The target, an SRPBCC family protein from Pseudomonadota, has the sequence: MAEVVLKRIVNVSIETAWDIWDDYGNIANFHPLLSGSHVLEESGGESTGLGCKRVCEFKDGKNYLKEEIIAYEPYQKIVINVYESTMPLKEAKAIITFNALHPYSTEVTFTMQFIPKMGLLGKMITPLMKMQFSKMLGQMMDAFADYAHGVDKKAA

The starting design, a 67-residue minibinder, has the sequence: PSPLLRLLQRLKRAQEAVAEDYDRRVRNGEFGSPAEARRTLEDYQATRRFYRAVADELGVPDEELDQ

Computed backbone of the complex, before any changes:
């Protein structure tokens, strides 16, 4: 299981940071590589929470992810499993954790865990995949921080 | 050559070797099931698609990958 970890400290409350990621069907509002996203299956009539499923469609018009929340700890942790994807991944999970450093300073950690769908070539391709995922997820986390700061200004 | 370019070149050669071995196994009836053959084919084709996508993003032409 390969792993990529990205951390950002954002100048917003943990509630603001959490609410952005908790708006499960609207990740395309900040994710710069997505053309769209929406909830596929609600959790008990809610558009977030344990068991909620979404699709994320990439701007390239070719790739998508379908994802399910498999652990949900408000203001602490969300674990998302990729259960269907055009990406060459046998397994993929996102683990998002939130840590309040101060009332308006939050550390958000995004961890991607994955197994390449490459058989014998898997060991050779893993370093390349880690590099590409680190780049993509870094862009997403920078965009998340910018979005969070813009949301917080509007709420003030 | 950059370490990334060397990785792409090695990956291309390895993927092509796997593809050639696949063709030989098909001709010789060496797969235990059609499902095994399909998975093997899908795996090395997915590898090719991935490293080619990276090469395209970096502006690396096929002739550089072949060196």
């Amino acid at each position: 299981m390969a792993e990529v970890v990205l951390k950002r400290i954002v100048n917003v409350s943990i509630e603001t940071a959490w609410d952005i990621w908790d708006d499960y069907g609207n990740i395309a509002n900040f994710h710069p590589l997505l053309s769209g996203s929406h909830v596929l299956e609600e959790s008990g009539g809610e558009s977030t929470g344990l068991g909620c499923k979404r699709v994320c469609e990439f701007k390239d018009g070719k790739n998508y992810l379908k994802e399910e929340i498999i652990a949900y700890e408000p203001y602490q942790k969300i674990v998302i499993n990729v259960y269907e994807s055009t990406m060459p991944l046998k397994e993929a999970k996102a683990i998002i954790t939130f840590n309040a450093l101060h009332p308006y300073s939050t550390e958000v950690t995004f961890t991607m865990q994955f197994i390449p769908k490459m058989g014998l070539l898997g060991k050779m391709i893993t370093p390349l995949m880690k590099m590409q995922f680190s780049k993509m997820l870094g862009q997403m986390m920078d965009a998340f921080a910018d979005y969070a700061h813009g949301v917080d200004k509007k709420a003030a | 050559p950059s370490p990334l370019l060397r990785l792409l070149q090695r990956l291309k050669r390895a993927q092509e070797a796997v593809a050639e071995d696949y063709d030989r196994r098909v001709r010789n009836g060496e797969f235990g099931s059609p499902a095994e053959a399909r998975r093997t084919l899908e795996d090395y084709q997915a590898t090719r698609r991935f490293y080619r996508a990276v090469a395209d993003e970096l502006g690396v032409p096929d002739e550089e990958l072949d060196q």

The site is a largely hydrophobic helical stretch of the target from Leu121 to Lys135, flanked by loop residues Thr86 to Pro88, Lys117 and Met118. Binder helix 1 meets target Leu121, Met124, Ile125, Leu128 and Met131, mostly through leucines. Binder helix 2 runs from target Met118 to Lys135, with its Phe50 in the middle of the patch. All structures and binding effects described here are computed estimates that experiments would have to confirm.

In the first step, F50H+V54P is predicted to bind much worse than the starting design. Binder Phe50 lies against target Pro88, Ile125, Leu128, Met129 and Gln132, and binder Val54 against Leu128 and Gln132. The variant cannot be placed reliably. Histidine is polar for such a site and proline disrupts helices, so either could contribute. The starting design remains the parent sequence, the best so far and the one from which each variant is made.

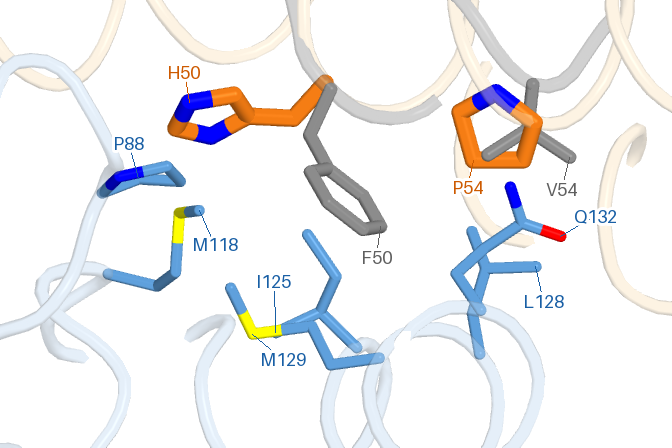
F50H+V54P is laid onto the earlier pose near target Pro88, Ile125, Leu128 and Gln132, with old side chains gray, new ones orange and target residues blue. Throughout, dashed lines are the polar contacts of just the one model drawn; some don't hold up in repeat predictions, and the text doesn't count them.

V54P on its own would seem to leave predicted affinity lower. Pro54 keeps target Leu128 but loses Gln132, which now hydrogen bonds to the backbone of binder Phe50. Phe50 loses Leu128, and binder Leu4 and Gln15 lose target Met131 and Leu121. These scattered losses suggest that proline, which lacks a backbone NH, unsettles the seating of both helices.

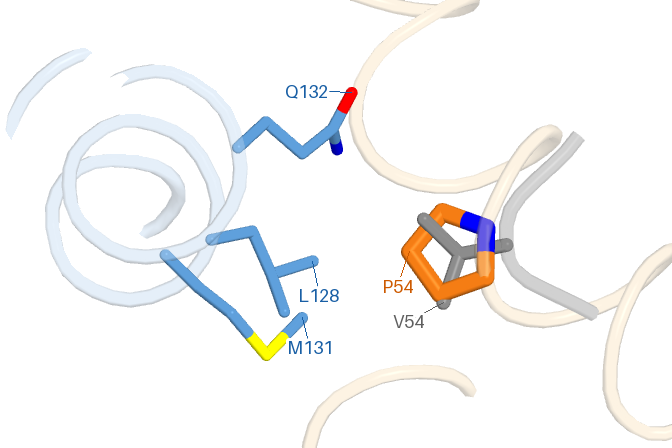
V54P is shown near target Leu128, Met131 and Gln132, with the old binder laid onto the new pose.

The D43Q+F50L variant may well bind far less tightly than the parent sequence, according to the prediction. No dependable pose emerges. Binder Asp43, beside target Met118, gives up its charge, and leucine may be too small to cover the surface that Phe50 spans. The two effects cannot be separated.

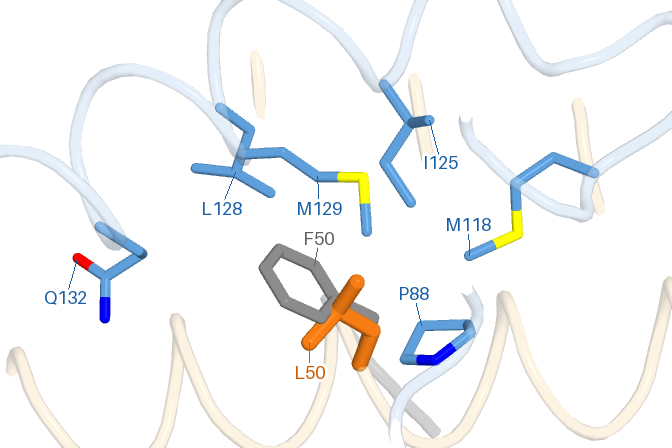
F50L is laid onto the earlier pose near target Pro88, Ile125, Leu128, Met129 and Gln132.

Relative to the parent sequence, L11M+E57V makes a poorer binder in the model, and the pose changes. Binder Leu11 touches target Met124 and Ile125, whereas Met11 touches Leu128 and Gln132. Binder Glu57 hydrogen bonds to target Gln132 and forms a salt bridge with Lys135, whereas Val57 can do neither and ends up against target Leu33, Phe58 and Asn63. Losing that polar anchor may let the binder shift, although Met11 could share responsibility.

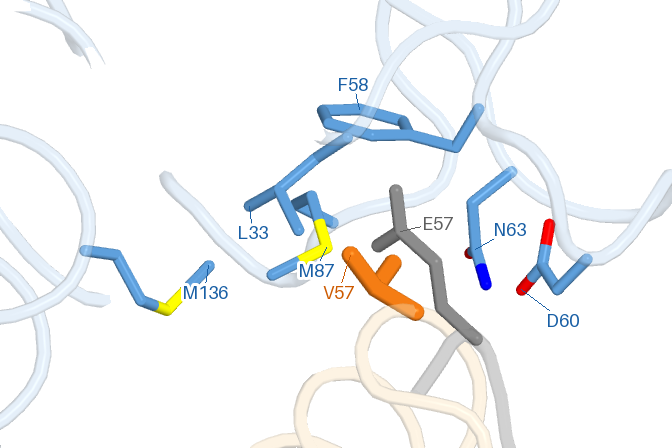
E57V is shown near target Leu33, Phe58 and Asn63, with the old binder laid onto the new pose.

With E57Y, the binder is expected to bind much less tightly, and its position becomes uncertain. Tyrosine is bulky and neutral, so it cannot replace the salt bridge to target Lys135. This single mutation suggests that the carboxylate matters at the edge of the patch.

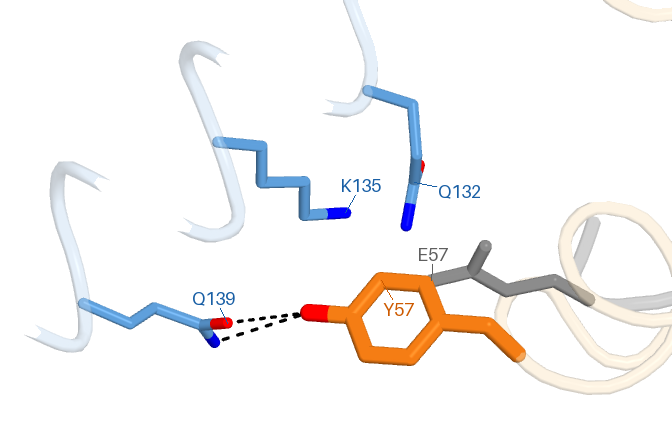
E57Y is shown beside target Gln132, Lys135 and Gln139.

With Y44L in place, the binder is predicted to bind much better. Binder Tyr44 only grazes target Leu121, while Leu44 settles against Met118. A compact aliphatic side chain probably fits this methionine better than a rigid ring with a polar tip. Y44L is carried into the parent sequence.

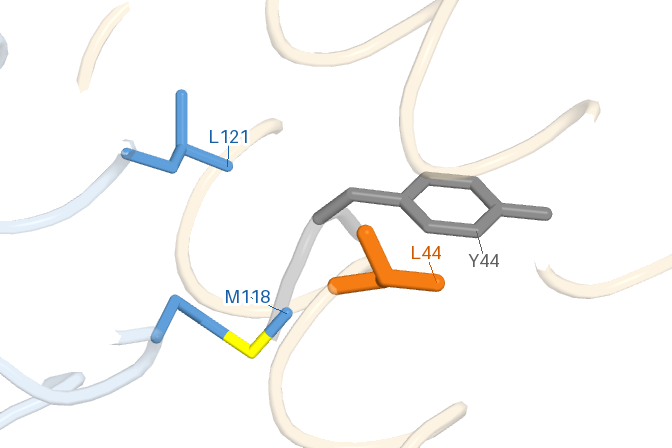
Y44L is shown beside target Met118 and Leu121.

Q9R+D23E appears to leave computed affinity far lower, with no trustworthy pose. Binder Gln9 and Asp23, both in helix 1, make no lasting contact with the target, so the contacts do not explain the loss.

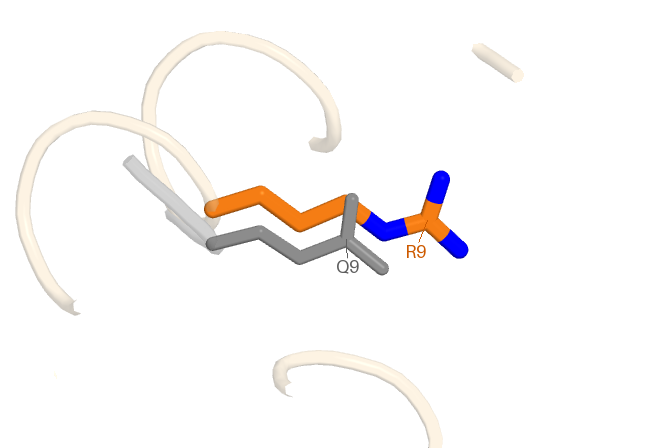
Q9R is shown with no target residue close enough to be drawn.

The E42R+A55V variant may well bind far more tightly than the parent sequence, going by the model. Binder Glu42 has no stable target contact, and Arg42 sits near target Lys117, a pairing of like charges that would ordinarily be unfavorable. Neither Ala55 nor Val55 holds a target contact, although binder Val18 picks up target Leu121 again. A subtle change in how the helices sit is possible, but the contacts do not account for the size of the gain or assign it to either mutation. Both join the parent sequence.

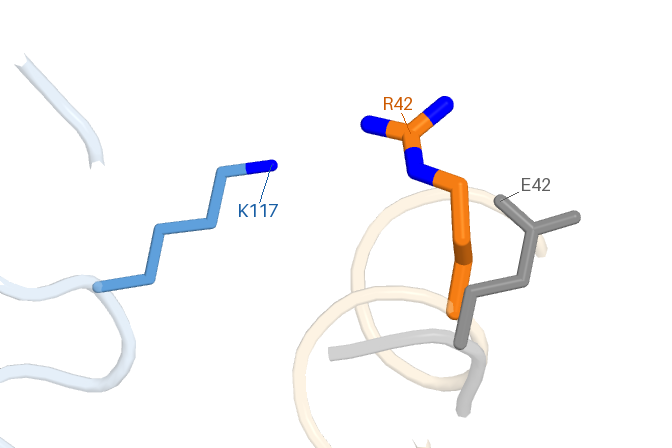
E42R is shown beside target Lys117.

Relative to this parent sequence, E57D gives a roughly equivalent binder in the prediction. The shorter Asp57 keeps the salt bridge with target Lys135 but loses the hydrogen bond to Gln132, while binder Phe50 adds target Phe133. Alongside the tyrosine result, this suggests that charge matters more here than the hydrogen bond. Glu57 is retained.

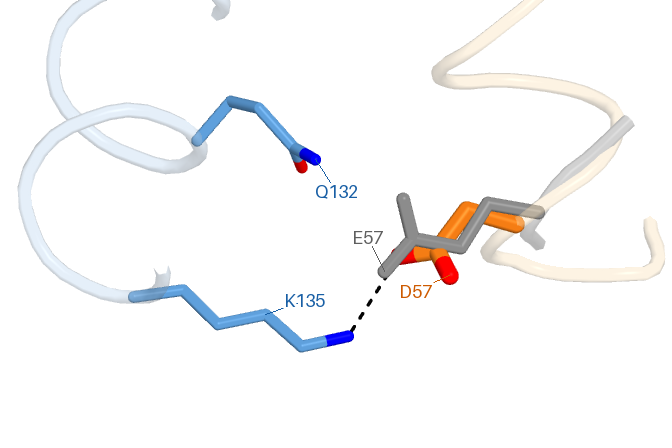
E57D is shown beside target Gln132 and Lys135.

With A14V+V18A, the binder is expected to bind much less tightly. Binder Val14 keeps the contact of Ala14 with target Met124 and adds Leu121, and binder Arg10 also reaches Met124. Ala18, however, loses the hold that Val18 has on Leu121. The cost may come from that gap or from a β-branched residue fitting poorly at position 14.

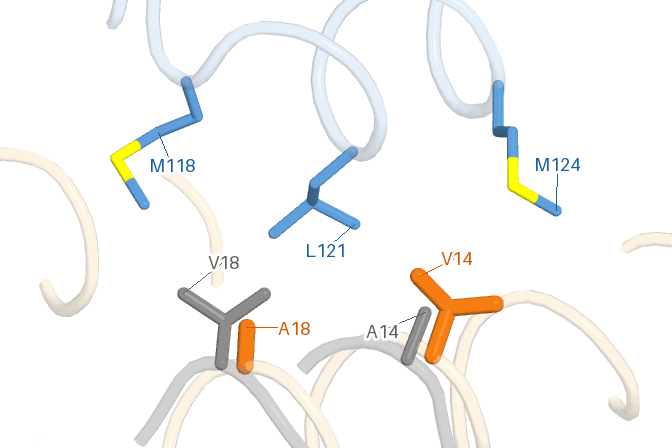
A14V+V18A is shown beside target Met118, Leu121 and Met124.

L44N is predicted to make binding much worse. Binder Asn44 loses the contact of Leu44 with target Met118, and a contact gained between binder Leu7 and target Leu128 does not compensate. Asparagine is close to leucine in size but polar. Since tyrosine also fares worse than leucine, the position seems to need both a nonpolar surface and a suitable shape.

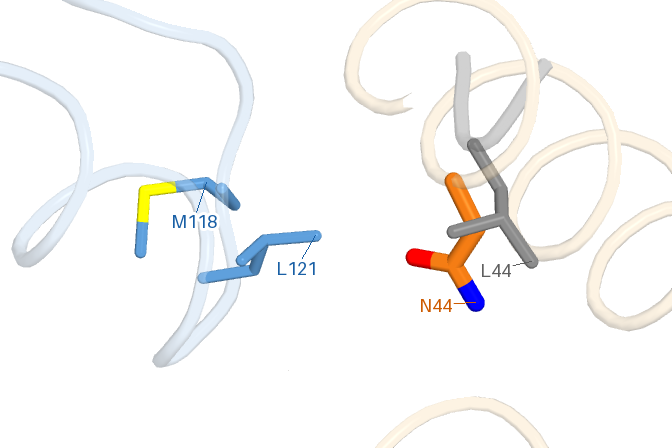
L44N is shown beside target Met118 and Leu121.

It would seem that L11R leaves predicted affinity far lower. Binder Leu11 rests on target Met124 and Ile125, and with arginine there the model finds no convincing arrangement. Placing a charge against these nonpolar residues probably strips it of water without offering a partner.

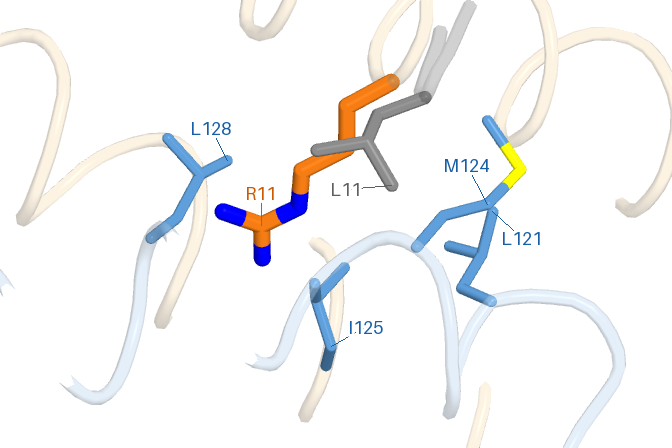
L11R is shown beside target Leu121, Met124, Ile125 and Leu128.

In the model, the R42K+V54L variant may well bind far less tightly than the parent sequence. Binder Lys42 no longer stays near target Lys117. Binder Leu54 keeps the contacts of Val54 with target Leu128 and Gln132 and adds Met131, while binder Leu7 gains Leu128. The contacts offer no clear cause, and neither mutation is isolated, but touching more of the target evidently does not guarantee a better fit.

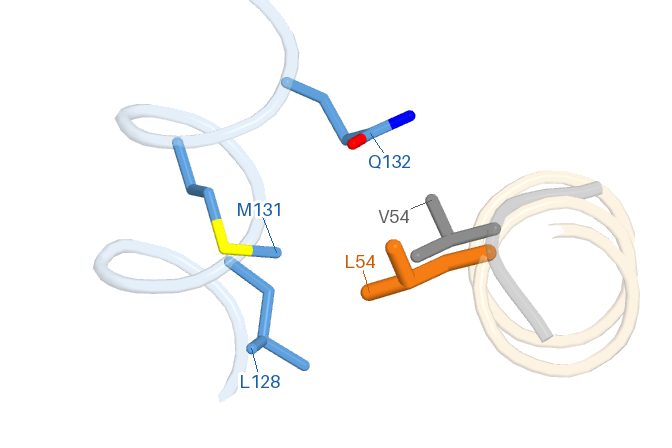
V54L is shown beside target Leu128, Met131 and Gln132.

Relative to the parent sequence, Y51N makes a much poorer binder in the calculation. Binder Tyr51 only brushes target Ile125 and Leu128, whereas Asn51 contacts Ile125, as does binder Thr47. The loss may reflect a polar amide pressed against a hydrophobic residue, or the removal of a ring that supports the binder's own fold.

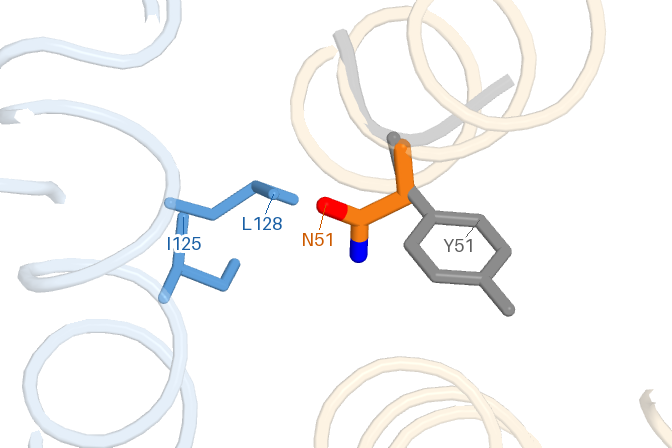
Y51N is shown beside target Ile125 and Leu128.

With A46S, the binder is expected to bind about as tightly as before. Binder Ser46 keeps the contact of Ala46 with target Pro88 and adds a hydrogen bond to the backbone of Thr86, while binder Phe50 gains target Phe133. The new bond may simply replace one made with water. Ala46 stays.

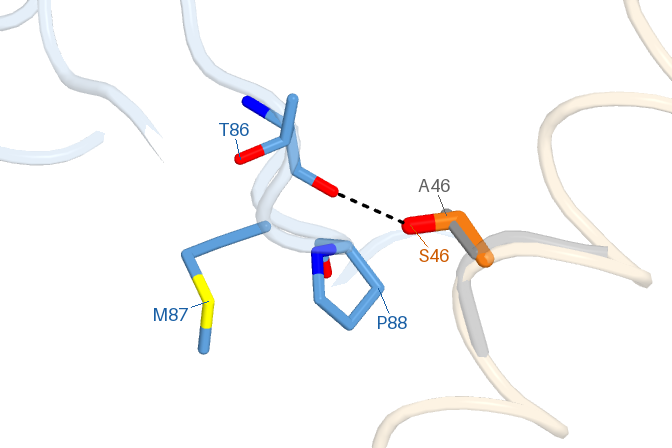
A46S is shown beside target Thr86, Met87 and Pro88.

With L11P+R49Q in place, predicted binding is much worse. Binder Pro11 keeps target Ile125 but loses Met124, and binder Gln49 gives up the faint contact of Arg49 with target Thr86. Binder Phe50 loses Ile125 and Leu128 while gaining Phe133, and binder Leu7 and Tyr51 gain target Pro127 and Leu128, respectively. A proline distorting helix 1 could explain this rearrangement, although R49Q may contribute.

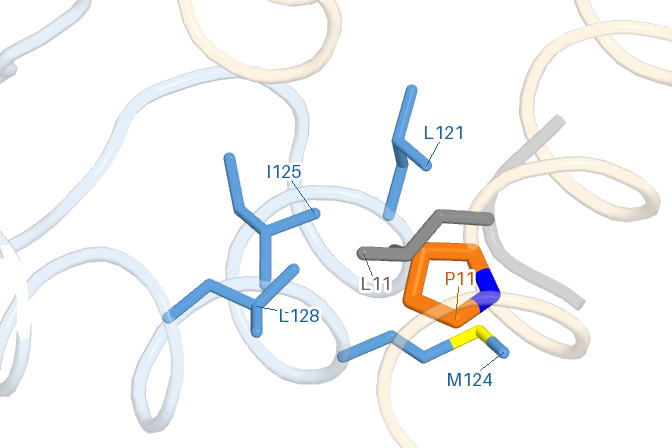
L11P is shown beside target Leu121, Met124, Ile125 and Leu128.

R10D appears to leave computed affinity about where it was. Binder Arg10 and Asp10 both only skim target Met124, so the position is probably exposed enough to accept either charge. The mutation is not adopted.

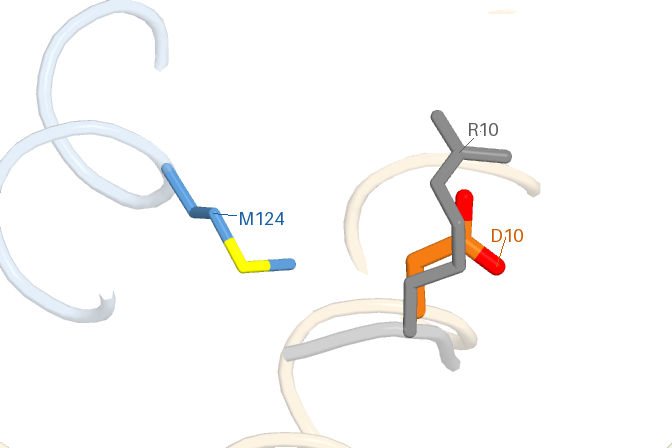
R10D is shown beside target Met124.

The best design overall carries E42R+Y44L+A55V. It has a confidently modelled interface and is predicted to bind far better than the starting design. In this model, binder Asp43 also forms a salt bridge with target Lys117, and binder Phe50 extends to target Met87.

Its sequence is: PSPLLRLLQRLKRAQEAVAEDYDRRVRNGEFGSPAEARRTLRDLQATRRFYRAVVDELGVPDEELDQ

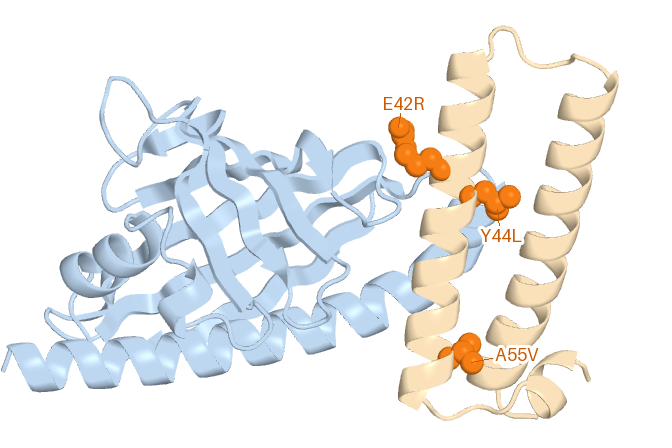
The whole final complex is shown with the target pale blue, the binder pale orange and the side chains that differ from the start as orange spheres.

For this target, the predictions favor two intact helices that present a fitted nonpolar face to the stretch from Met118 to Met129. On the binder, single mutations most clearly support leucine at 44 against target Met118, leucine at 11 against Met124 and Ile125, tyrosine over asparagine at 51, valine over proline at 54, and an acid at 57, either Glu or Asp, opposite Lys135. Binder Phe50 makes the broadest contact and appears worth keeping, as do Ala14, Val18 and Asp43, although these are changed only in pairs. Arg42 and Val55 are favored together for reasons that remain unclear, while position 10 tolerates charge reversal and position 46 accepts serine.

The predictions argue against proline within the helices, polar or charged side chains facing the hydrophobic patch, and loss of the acid at 57. They also caution against assuming that an added contact is a gain, or that a residue away from the target can be changed freely.